The target was an ANR family transcriptional regulator. Its site was a helical surface with a basic patch and an acidic patch, approached by an antibody Fv made of a heavy chain (HC) and a light chain (LC).

Target sequence: MSFKYRDSPLYFRAAREAAHIEREGDYLRASKIWNKAARHSRNTQNIEWAENRSDFCLKQLERDKNNENTRRRDRKASRQ

Starting antibody: VH: QITLKESGPTLVKPTQTLTLTCTVSGFSLTDYSVHWIRQPPGKALEWLGVISIFGRTRYNAAFMSRLTITKDNSKNQVVLTMNNMDPVDTATYYCARTQAGKFYFDYWGQGTLVTVSS VL: DIQMTQSPSSLSASVGDRVTITCKASQDIDDALAWYQQKPGKAPKLLIYDASNRATGVPDRFSGSGYGTDFTFTISSLQPEDIATYFCQQKEIRPYTFGQGTKLEIK

Modelled complex:
């Protein structure tokens, strides 16, 4: 009971929203909302969790960019 | 009194590794994250990276292949290492703190100018 | 990355004038914006956070407003000690990015 009262309702609302947007694969938007959740938090474990999720989202976005670069190289190579 | 102070070489040659130390006082590295930011002469500030209160690092992708941030909580020191320096890396280097979860830099070091030239 | 563009790049004003500086983000950043003052040879000093909140000890003449992509920083009555470069910073997403700065001089 005590640890539930040690973080803001705004943290939990933003974290739930970020998790939903992340599951939809909107990683740029999810990363932003995870950072918003961290800003509302007063619990260092919740802050670290939210920042880790934001980083995960950014890595997924970078992976998507890298896959696009691979497709470009493959198209270039097929032209000979 | 809250202070951060950057120390290290002011002149490095191209290809060399830069090592800067940020020594902090008046707060604990277990309560505040420390960031490295640089300002090339006449240009905008550039965020380089952060080490969190738990020691987790996050880097600007433009620099992450060359950049390492470490800390020693007991020595109140945060260390920036940047490999393969180039004349374009000439800048004033700052360390700055944020409260965990906040991303505004409320206290900064005075900065140290690092010149990269032959 | 989110690009921050400030306007104007420099300006000259008289003591007592109202000064306005704008900052535009290349993407929606809600209110995740800070304003800093940097005097020559000194480290930046935080003035405004979350677009509109004054940091502790910052005089009432400094204010900020905006939401989304367009932000405004205002000095209601310019004082001699306000000679500095002012710049914005977004905190919405890493990498955190800064405006190029506005150099403010007294006529």
């Amino acid at each position: 009971m005590s640890f539930k009262y040690r973080d803001s309702p705004l943290y939990f609302r933003a974290a739930r929203e970020a998790a939903h947007i992340e599951r939809e694969g909107d990683y740029l938007r999810a990363s932003k909302i995870w950072n918003k959740a961290a800003r509302h938090s007063r619990n260092t474990q919740n802050i670290e969790w939210a920042e880790n999720r934001s980083d995960f989202c950014l890595k997924q976005l970078e992976r998507d960019k890298n896959n696009e670069n691979t497709r470009r190289r493959d198209r270039k190579a097929s032209r000979q | 009194q809250i202070t951060l102070k950057e120390s290290g070489p002011t002149l490095v040659k191209p290809t060399q590794t830069l090592t800067l130390t940020c020594t902090v006082s008046g707060f604990s590295l277990t309560d505040y994250s420390v960031h490295w930011i640089r300002q090339p002469p006449g240009k905008a500030l550039e965020w380089l990276g952060v080490i969190s209160i738990f020691g987790r690092t996050r880097y600007n992708a433009a620099f992450m292949s060359r950049l390492t941030i470490t800390k020693d909580n007991s020595k109140n020191q945060v260390v920036l290492t940047m490999n393969n320096m180039d004349p374009v890396d000439t800048a004033t280097y700052y360390c700055a703190r944020t409260q965990a979860g906040k991303f505004y830099f409320d206290y900064w070091g005075q900065g140290t100018l690092v010149t990269v030239s032959s | 990355d989110i690009q921050m563009t400030q306007s104007p790049s420099s300006l000259s004003a008289s003591v007592g004038d109202r000064v306005t500086i704008t900052c535009k983000a290349s993407q929606d950043i809600d209110d995740a914006l800070a304003w800093y003052q940097q005097k020559p040879g000194k480290a930046p000093k935080l003035l405004i956070y979350d677009a509109s909140n004054r940091a502790t000890g910052v005089p009432d003449r400094f204010s900020g407003s905006g939401y989304g992509t367009d932000f405004t920083f205002t000095i209601s009555s310019l004082q001699p000690e306000d000679i500095a470069t002012y710049f914005c910073q977004q905190k919405e997403i890493r990498p955190y990015t800064f405006g190029q700065g506005t150099k403010l001089e007294i006529k």

Every complex described here was modelled, and every binding outcome was predicted from those models rather than measured. Numbering is sequential along each chain and follows no antibody scheme.

At the start, HC Arg56, HC Arg58 and LC Arg94 faced the target's acidic patch around Glu51 and Asp55, while LC Glu92 met the basic patch at Lys32 and Arg39. HC Ile53 and Phe54 rested against target Thr44. Each round modified the baseline, meaning the best design so far.

Round 1, LC E92D, was predicted to be neutral and was not kept. The shorter aspartate gave up the salt bridge to target Arg39 and formed one with target Lys32, while its backbone still hydrogen-bonded to target Asn35. Trading one basic partner for another probably left the balance unchanged.

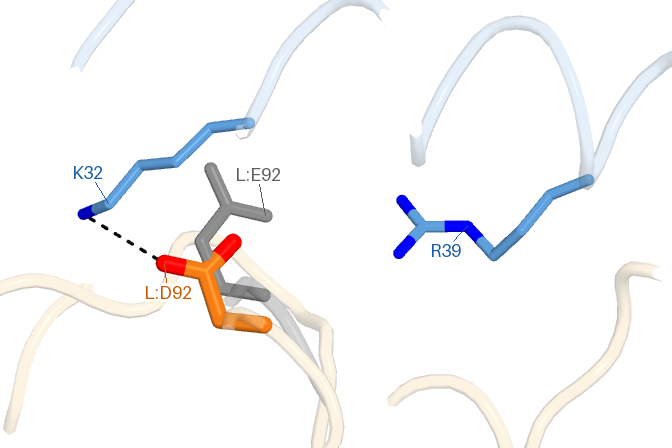
LC E92D beside target Lys32 and Arg39, with the old side chain gray, the new one orange and target residues blue. These views use one predicted model apiece and draw its polar contacts as dashes; the text goes by what most predictions agree on, which may be fewer bonds.

In round 2, LC I93M was neither favored nor disfavored by the calculation, so isoleucine stayed. Methionine still lay against target Lys32 but touched Leu28 instead of Leu58, and the backbone of LC Asp28 lost its hydrogen bond to target Lys32. Either hydrophobic side chain seemed adequate here.

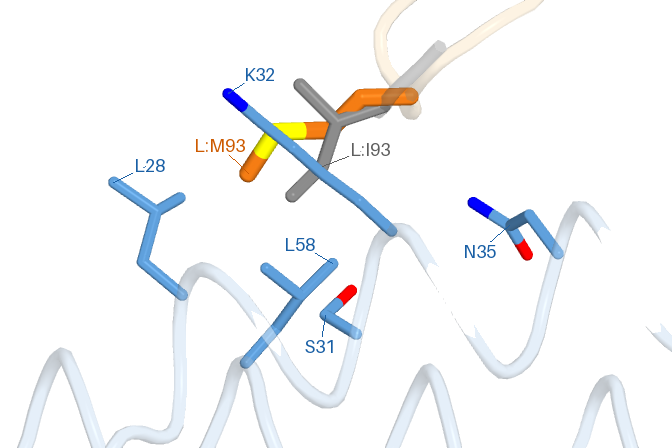
LC I93M among target Leu28, Lys32, Asn35 and Leu58.

Round 3 combined HC I53F, HC F54I and LC R94S, and was predicted to impair binding. The original HC residues had covered target Thr44 and Glu48, and LC Arg94 had paired with target Asp55. The variant could not be placed reliably on the target, so altered shape and lost charge remained only possible causes.

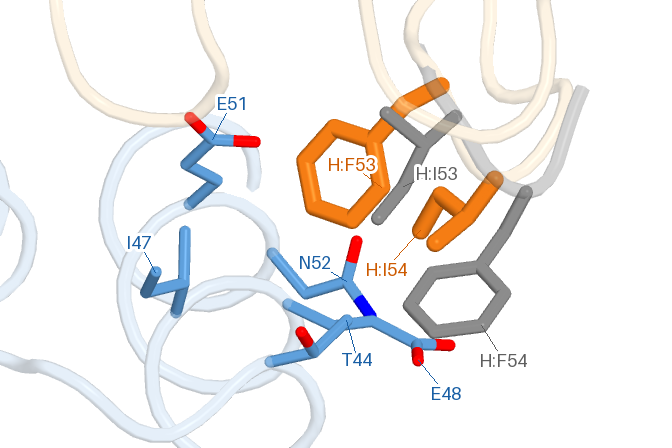
HC I53F and F54I near target Thr44, Ile47 and Glu48.

LC E92Q, in round 4, was predicted to be harmless but brought no gain and was not adopted. Glutamine kept the contacts with target Lys32 and Asn35 and replaced the salt bridge to target Arg39 with a hydrogen bond. LC Asp31 gained a salt bridge to that arginine, perhaps compensating for the missing charge.

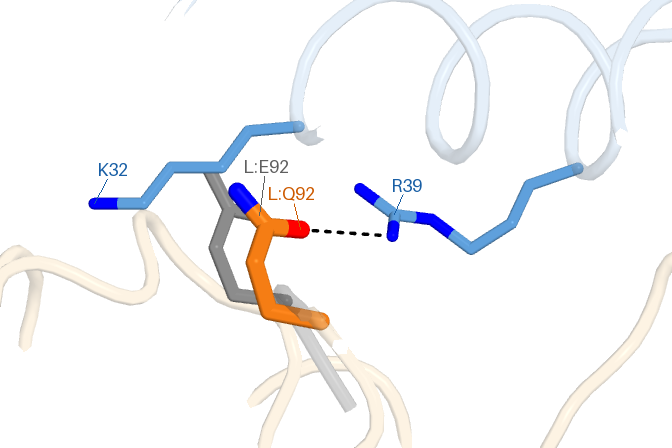
LC E92Q with target Lys32 and Arg39.

Round 5 introduced HC R58S, LC I93R and LC R94F, which the calculation strongly disfavored. The replaced arginines had between them formed salt bridges to target Glu51 and Asp55, and LC Ile93 had touched target Lys32 and Leu58. No dependable complex emerged. Taking positive charge from the acidic patch and adding it beside a lysine could both have contributed.

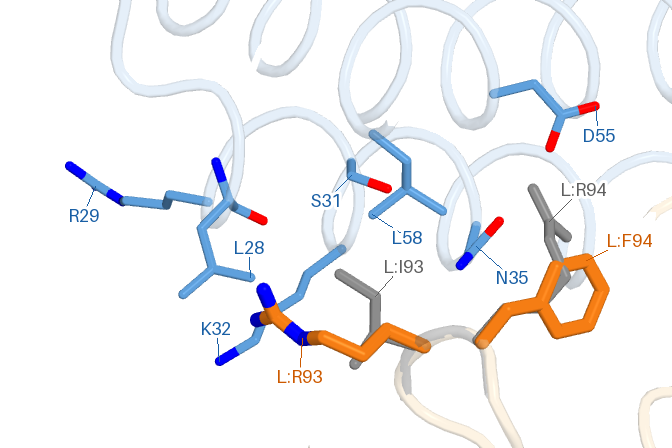
LC I93R and R94F, overlaid on the baseline complex, near target Lys32, Asp55 and Leu58.

Round 6 tested HC I53H alone, and it was predicted to be deleterious. Isoleucine had leaned on target Thr44, whereas the histidine variant's binding mode was uncertain. An aliphatic side chain may suit that threonine better than a polar ring does. The starting antibody remained the baseline.

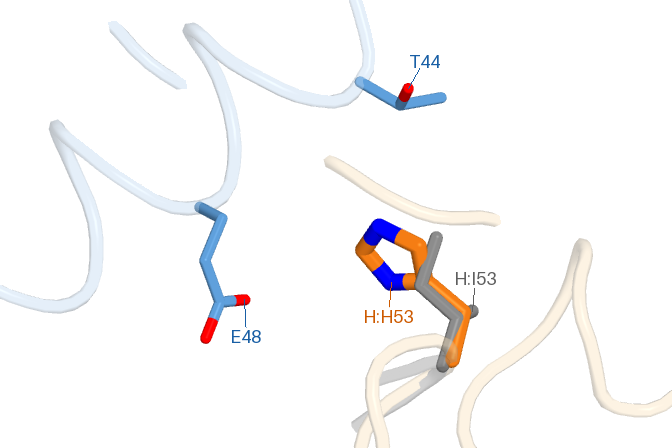
HC I53H next to target Thr44 and Glu48.

In round 7, HC S52R was predicted to improve binding and became the baseline. Serine had only grazed target Glu48, but arginine lay against target Glu51 and formed salt bridges with it and Asp55. Its length and charge probably gave better access to the acidic patch. The gain came even though HC Arg56 lost its salt bridge to target Asp55, as did HC Arg58 to target Glu51.

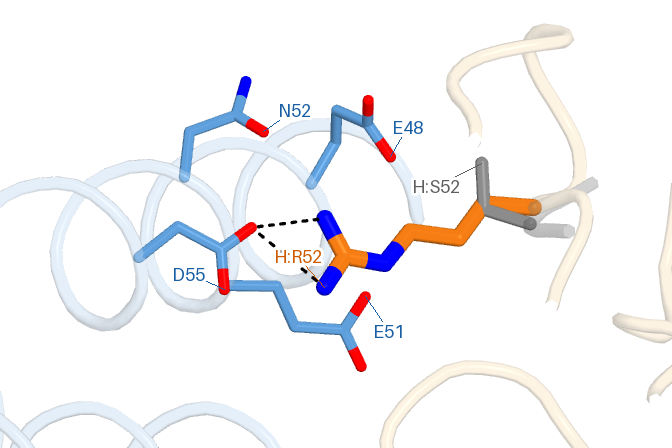
HC S52R with target Glu48, Glu51, Asn52 and Asp55.

Round 8 made LC R94K on this new baseline, and the predicted effect was neutral. Lysine preserved the salt bridge to target Asp55, and HC Ile53 picked up contact with target Glu48. Positive charge appeared to matter more than which side chain supplied it. Arginine was retained.

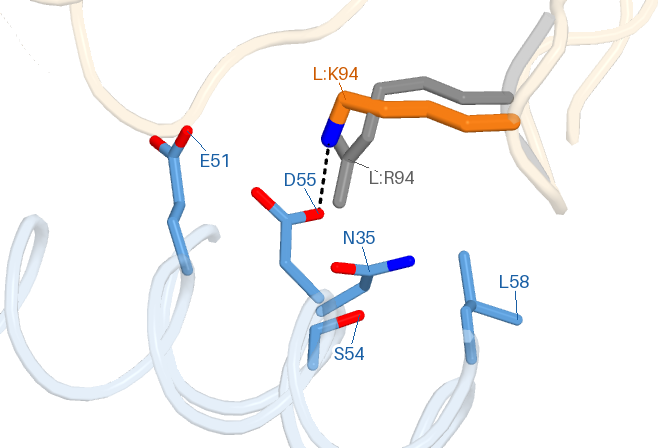
LC R94K near target Asn35, Glu51, Asp55 and Leu58.

HC Q99E, in round 9, was predicted to be neutral and was set aside. Neither glutamine nor glutamate made lasting contact with the target, which probably explains why the added charge mattered little.

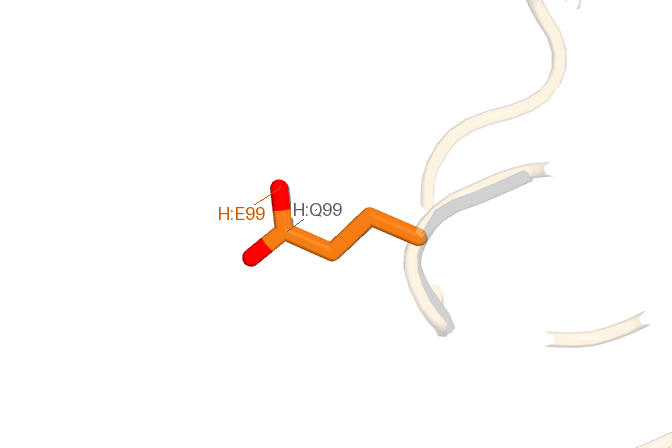
HC Q99E, with no target residue near enough to be drawn.

Round 10 brought together HC R52N, HC R58L and LC R94H, and was predicted to be very harmful. Each replaced arginine had paired with target Asp55, and HC Arg52 also with target Glu51. The variant had no trustworthy placement. Its largely uncharged replacements presumably left those carboxylates without partners, although the loss could not be assigned to any one substitution.

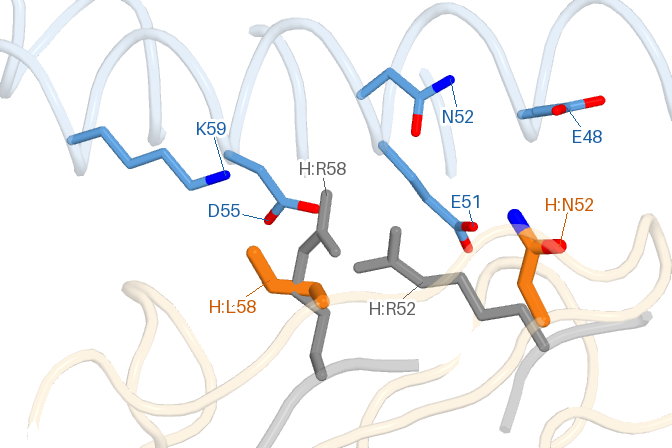
HC R52N and R58L facing target Glu48, Glu51, Asn52 and Asp55.

In round 11, HC R52N, R56S and R58K were strongly disfavored by the calculation. HC Asn52 hydrogen-bonded to target Glu48 but lacked arginine's salt bridges to Glu51 and Asp55. HC Ser56 lost the hold on target Asn52, and HC Phe54 lost contact with target Gln45. HC Lys58 kept the salt bridge to target Asp55 and added a hydrogen bond to target Asn52, but the new hydrogen bonds apparently could not offset the losses.

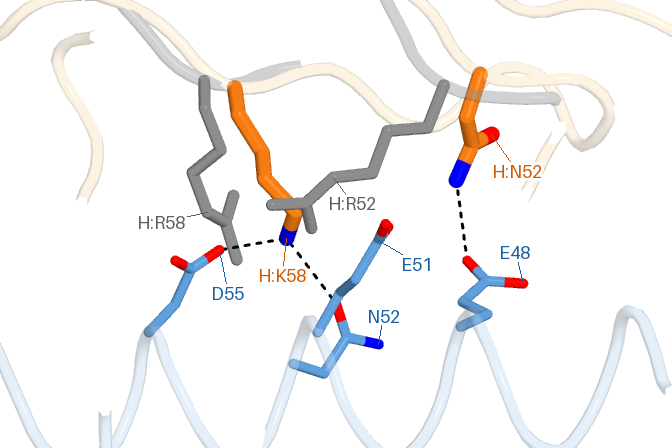
HC R52N and R58K beside target Glu48, Glu51, Asn52 and Asp55.

Round 12 combined HC I53Q, HC A100K and LC D50W, and was predicted to impair binding greatly. The new HC residues still touched target Thr44 and Ile47, respectively. Tryptophan lay against target Arg39, which aspartate had scarcely reached, and LC Asp30 gained a salt bridge to target Lys36. These contacts did not explain the result.

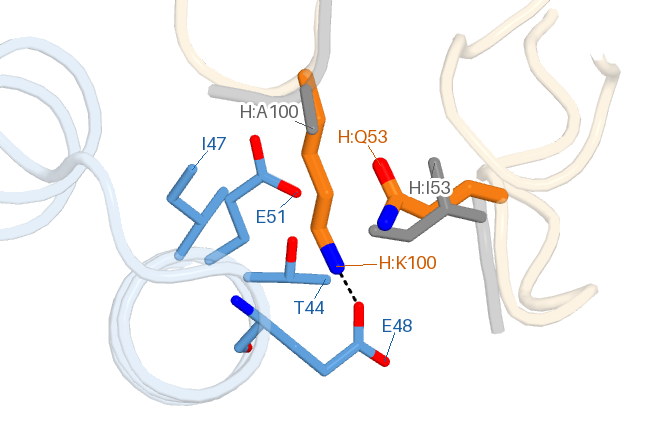
HC I53Q and A100K near target Thr44, Ile47, Glu48 and Glu51.

HC G101Y, in round 13, was predicted to be highly deleterious. Glycine had hydrogen-bonded through its backbone to target Glu51, and the tyrosine variant gave no reliable complex. Such a close backbone approach may leave no room for a bulky side chain, or the loop may need glycine's flexibility. The round 7 design remained the baseline.

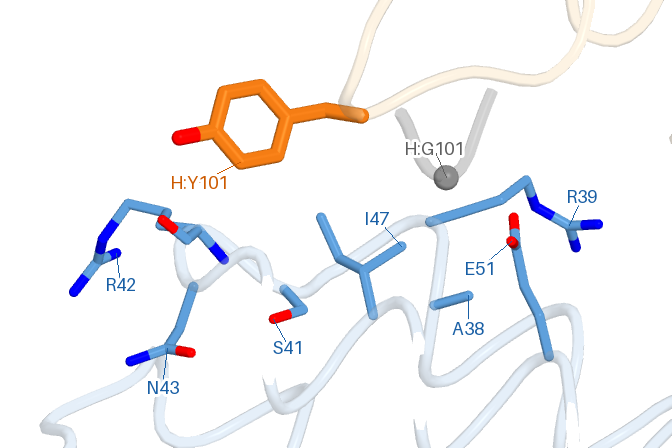
HC G101Y, superimposed on the baseline complex, among target Ala38, Arg39, Ile47 and Glu51.

Round 14 introduced HC R56I, LC D50Y and LC R94K, which together were predicted to be highly beneficial and were all carried forward. Tyrosine settled against target Arg39, where aspartate had made little contact, and lysine kept the salt bridge to target Asp55. Isoleucine gave up arginine's hydrogen bond to target Asn52 and only brushed that residue and Glu48.

An aromatic ring can pair well with a guanidinium group, and removing HC Arg56 may have eased repulsion among neighboring arginines. Neither substitution was tested alone, however, and LC R94K had been neutral by itself, so the credit belonged to the combination.

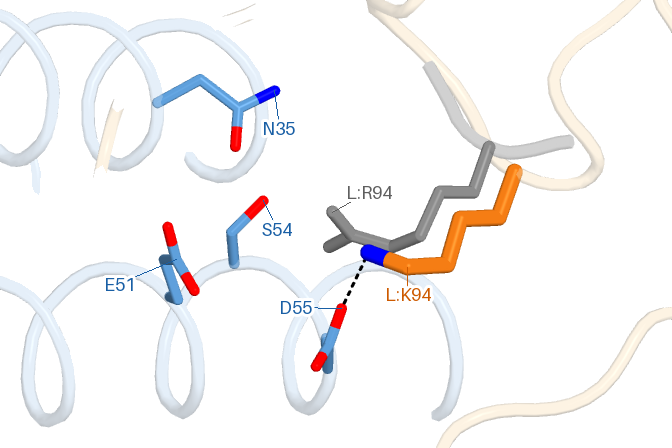
LC R94K with target Asn35, Glu51, Ser54 and Asp55.

In round 15, the calculation strongly disfavored HC R52N, HC R58T and LC Y50D. In the baseline, HC Arg52 formed salt bridges to target Glu48, Glu51 and Asp55 and a hydrogen bond to target Asn52. HC Arg58 paired with target Asp55, and LC Tyr50 covered target Arg39. The variant could not be positioned with confidence, plausibly because both patches lost partners at once.

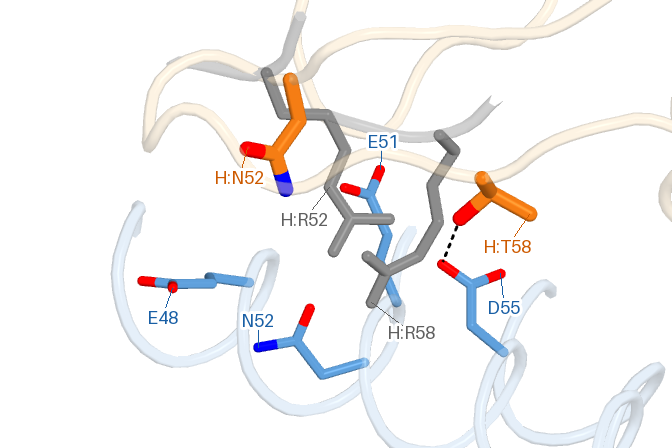
HC R52N and R58T near target Glu48, Glu51, Asn52 and Asp55.

Round 16 tried HC R52Y, HC R58H and LC E92R, a set predicted to be very harmful. It removed arginines from the acidic patch and reversed the charge of a residue that had touched target Lys32 and hydrogen-bonded to target Asn35. Poorer charge matching was a likely cause, though the modelled complex was too uncertain to show new contacts.

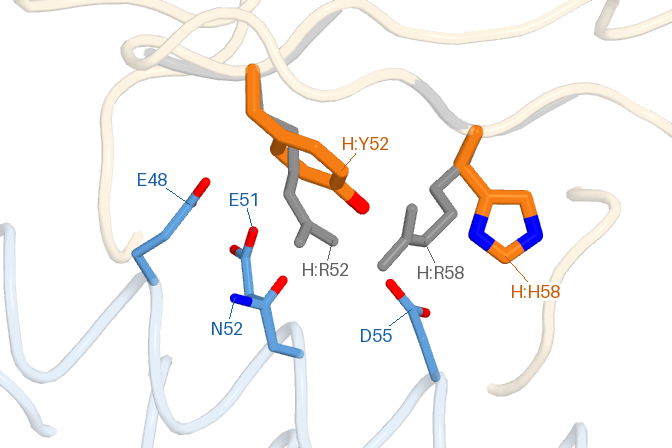
HC R52Y and R58H, overlaid on the baseline complex, with target Glu48, Glu51, Asn52 and Asp55.

HC I56N, HC G101L and LC K94R, in round 17, were predicted to impair binding severely. No reliable binding mode was found. HC Ile56 had made only glancing contact, and either basic residue at LC 94 had earlier paired with target Asp55. Suspicion therefore fell on losing HC Gly101 and its backbone bond to target Glu51, in line with round 13, though leucine was not tested alone.

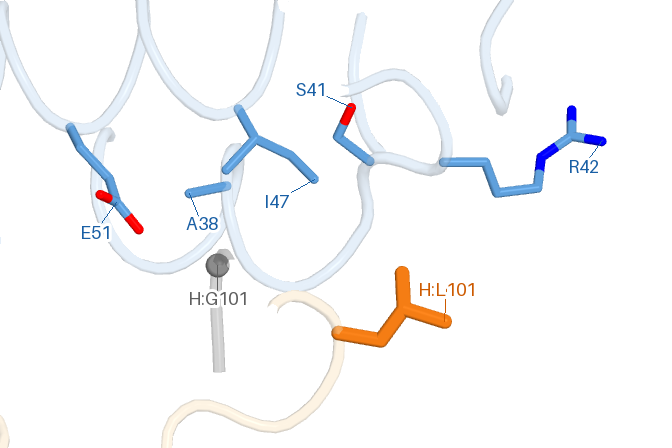
HC G101L, superimposed on the baseline complex, near target Ala38, Ile47 and Glu51.

The best design was that of round 14, carrying HC S52R, HC R56I, LC D50Y and LC R94K. It was predicted to bind far better than the starting antibody, and its interface was modelled with confidence.

Final antibody: VH: QITLKESGPTLVKPTQTLTLTCTVSGFSLTDYSVHWIRQPPGKALEWLGVIRIFGITRYNAAFMSRLTITKDNSKNQVVLTMNNMDPVDTATYYCARTQAGKFYFDYWGQGTLVTVSS VL: DIQMTQSPSSLSASVGDRVTITCKASQDIDDALAWYQQKPGKAPKLLIYYASNRATGVPDRFSGSGYGTDFTFTISSLQPEDIATYFCQQKEIKPYTFGQGTKLEIK

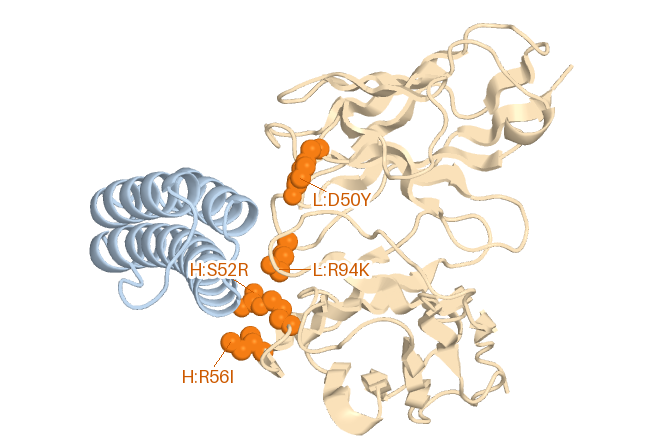
The whole final complex, with the target pale blue, the antibody pale orange and the side chains that differ from the start as orange spheres.

Overall, the predictions favored long, positively charged side chains facing target Glu48, Glu51 and Asp55: arginine at HC 52, the only substitution helpful in isolation, supported by arginine at HC 58 and lysine or arginine at LC 94. They also favored glycine at HC 101 and isoleucine at HC 53. HC Phe54, Ala100 and Phe103 supplied further packing, though their separate contributions were untested. Tyrosine at LC 50, against target Arg39, was favored in company with HC Ile56 and LC Lys94, but an aromatic residue there did not guarantee a gain. LC 92 accepted glutamate, aspartate or glutamine, and LC 93 isoleucine or methionine. The calculation disfavored bulk at HC 101, histidine at HC 53, and combinations that stripped positive charge from HC 52, HC 58 or LC 94, including those that also put arginine beside target Lys32.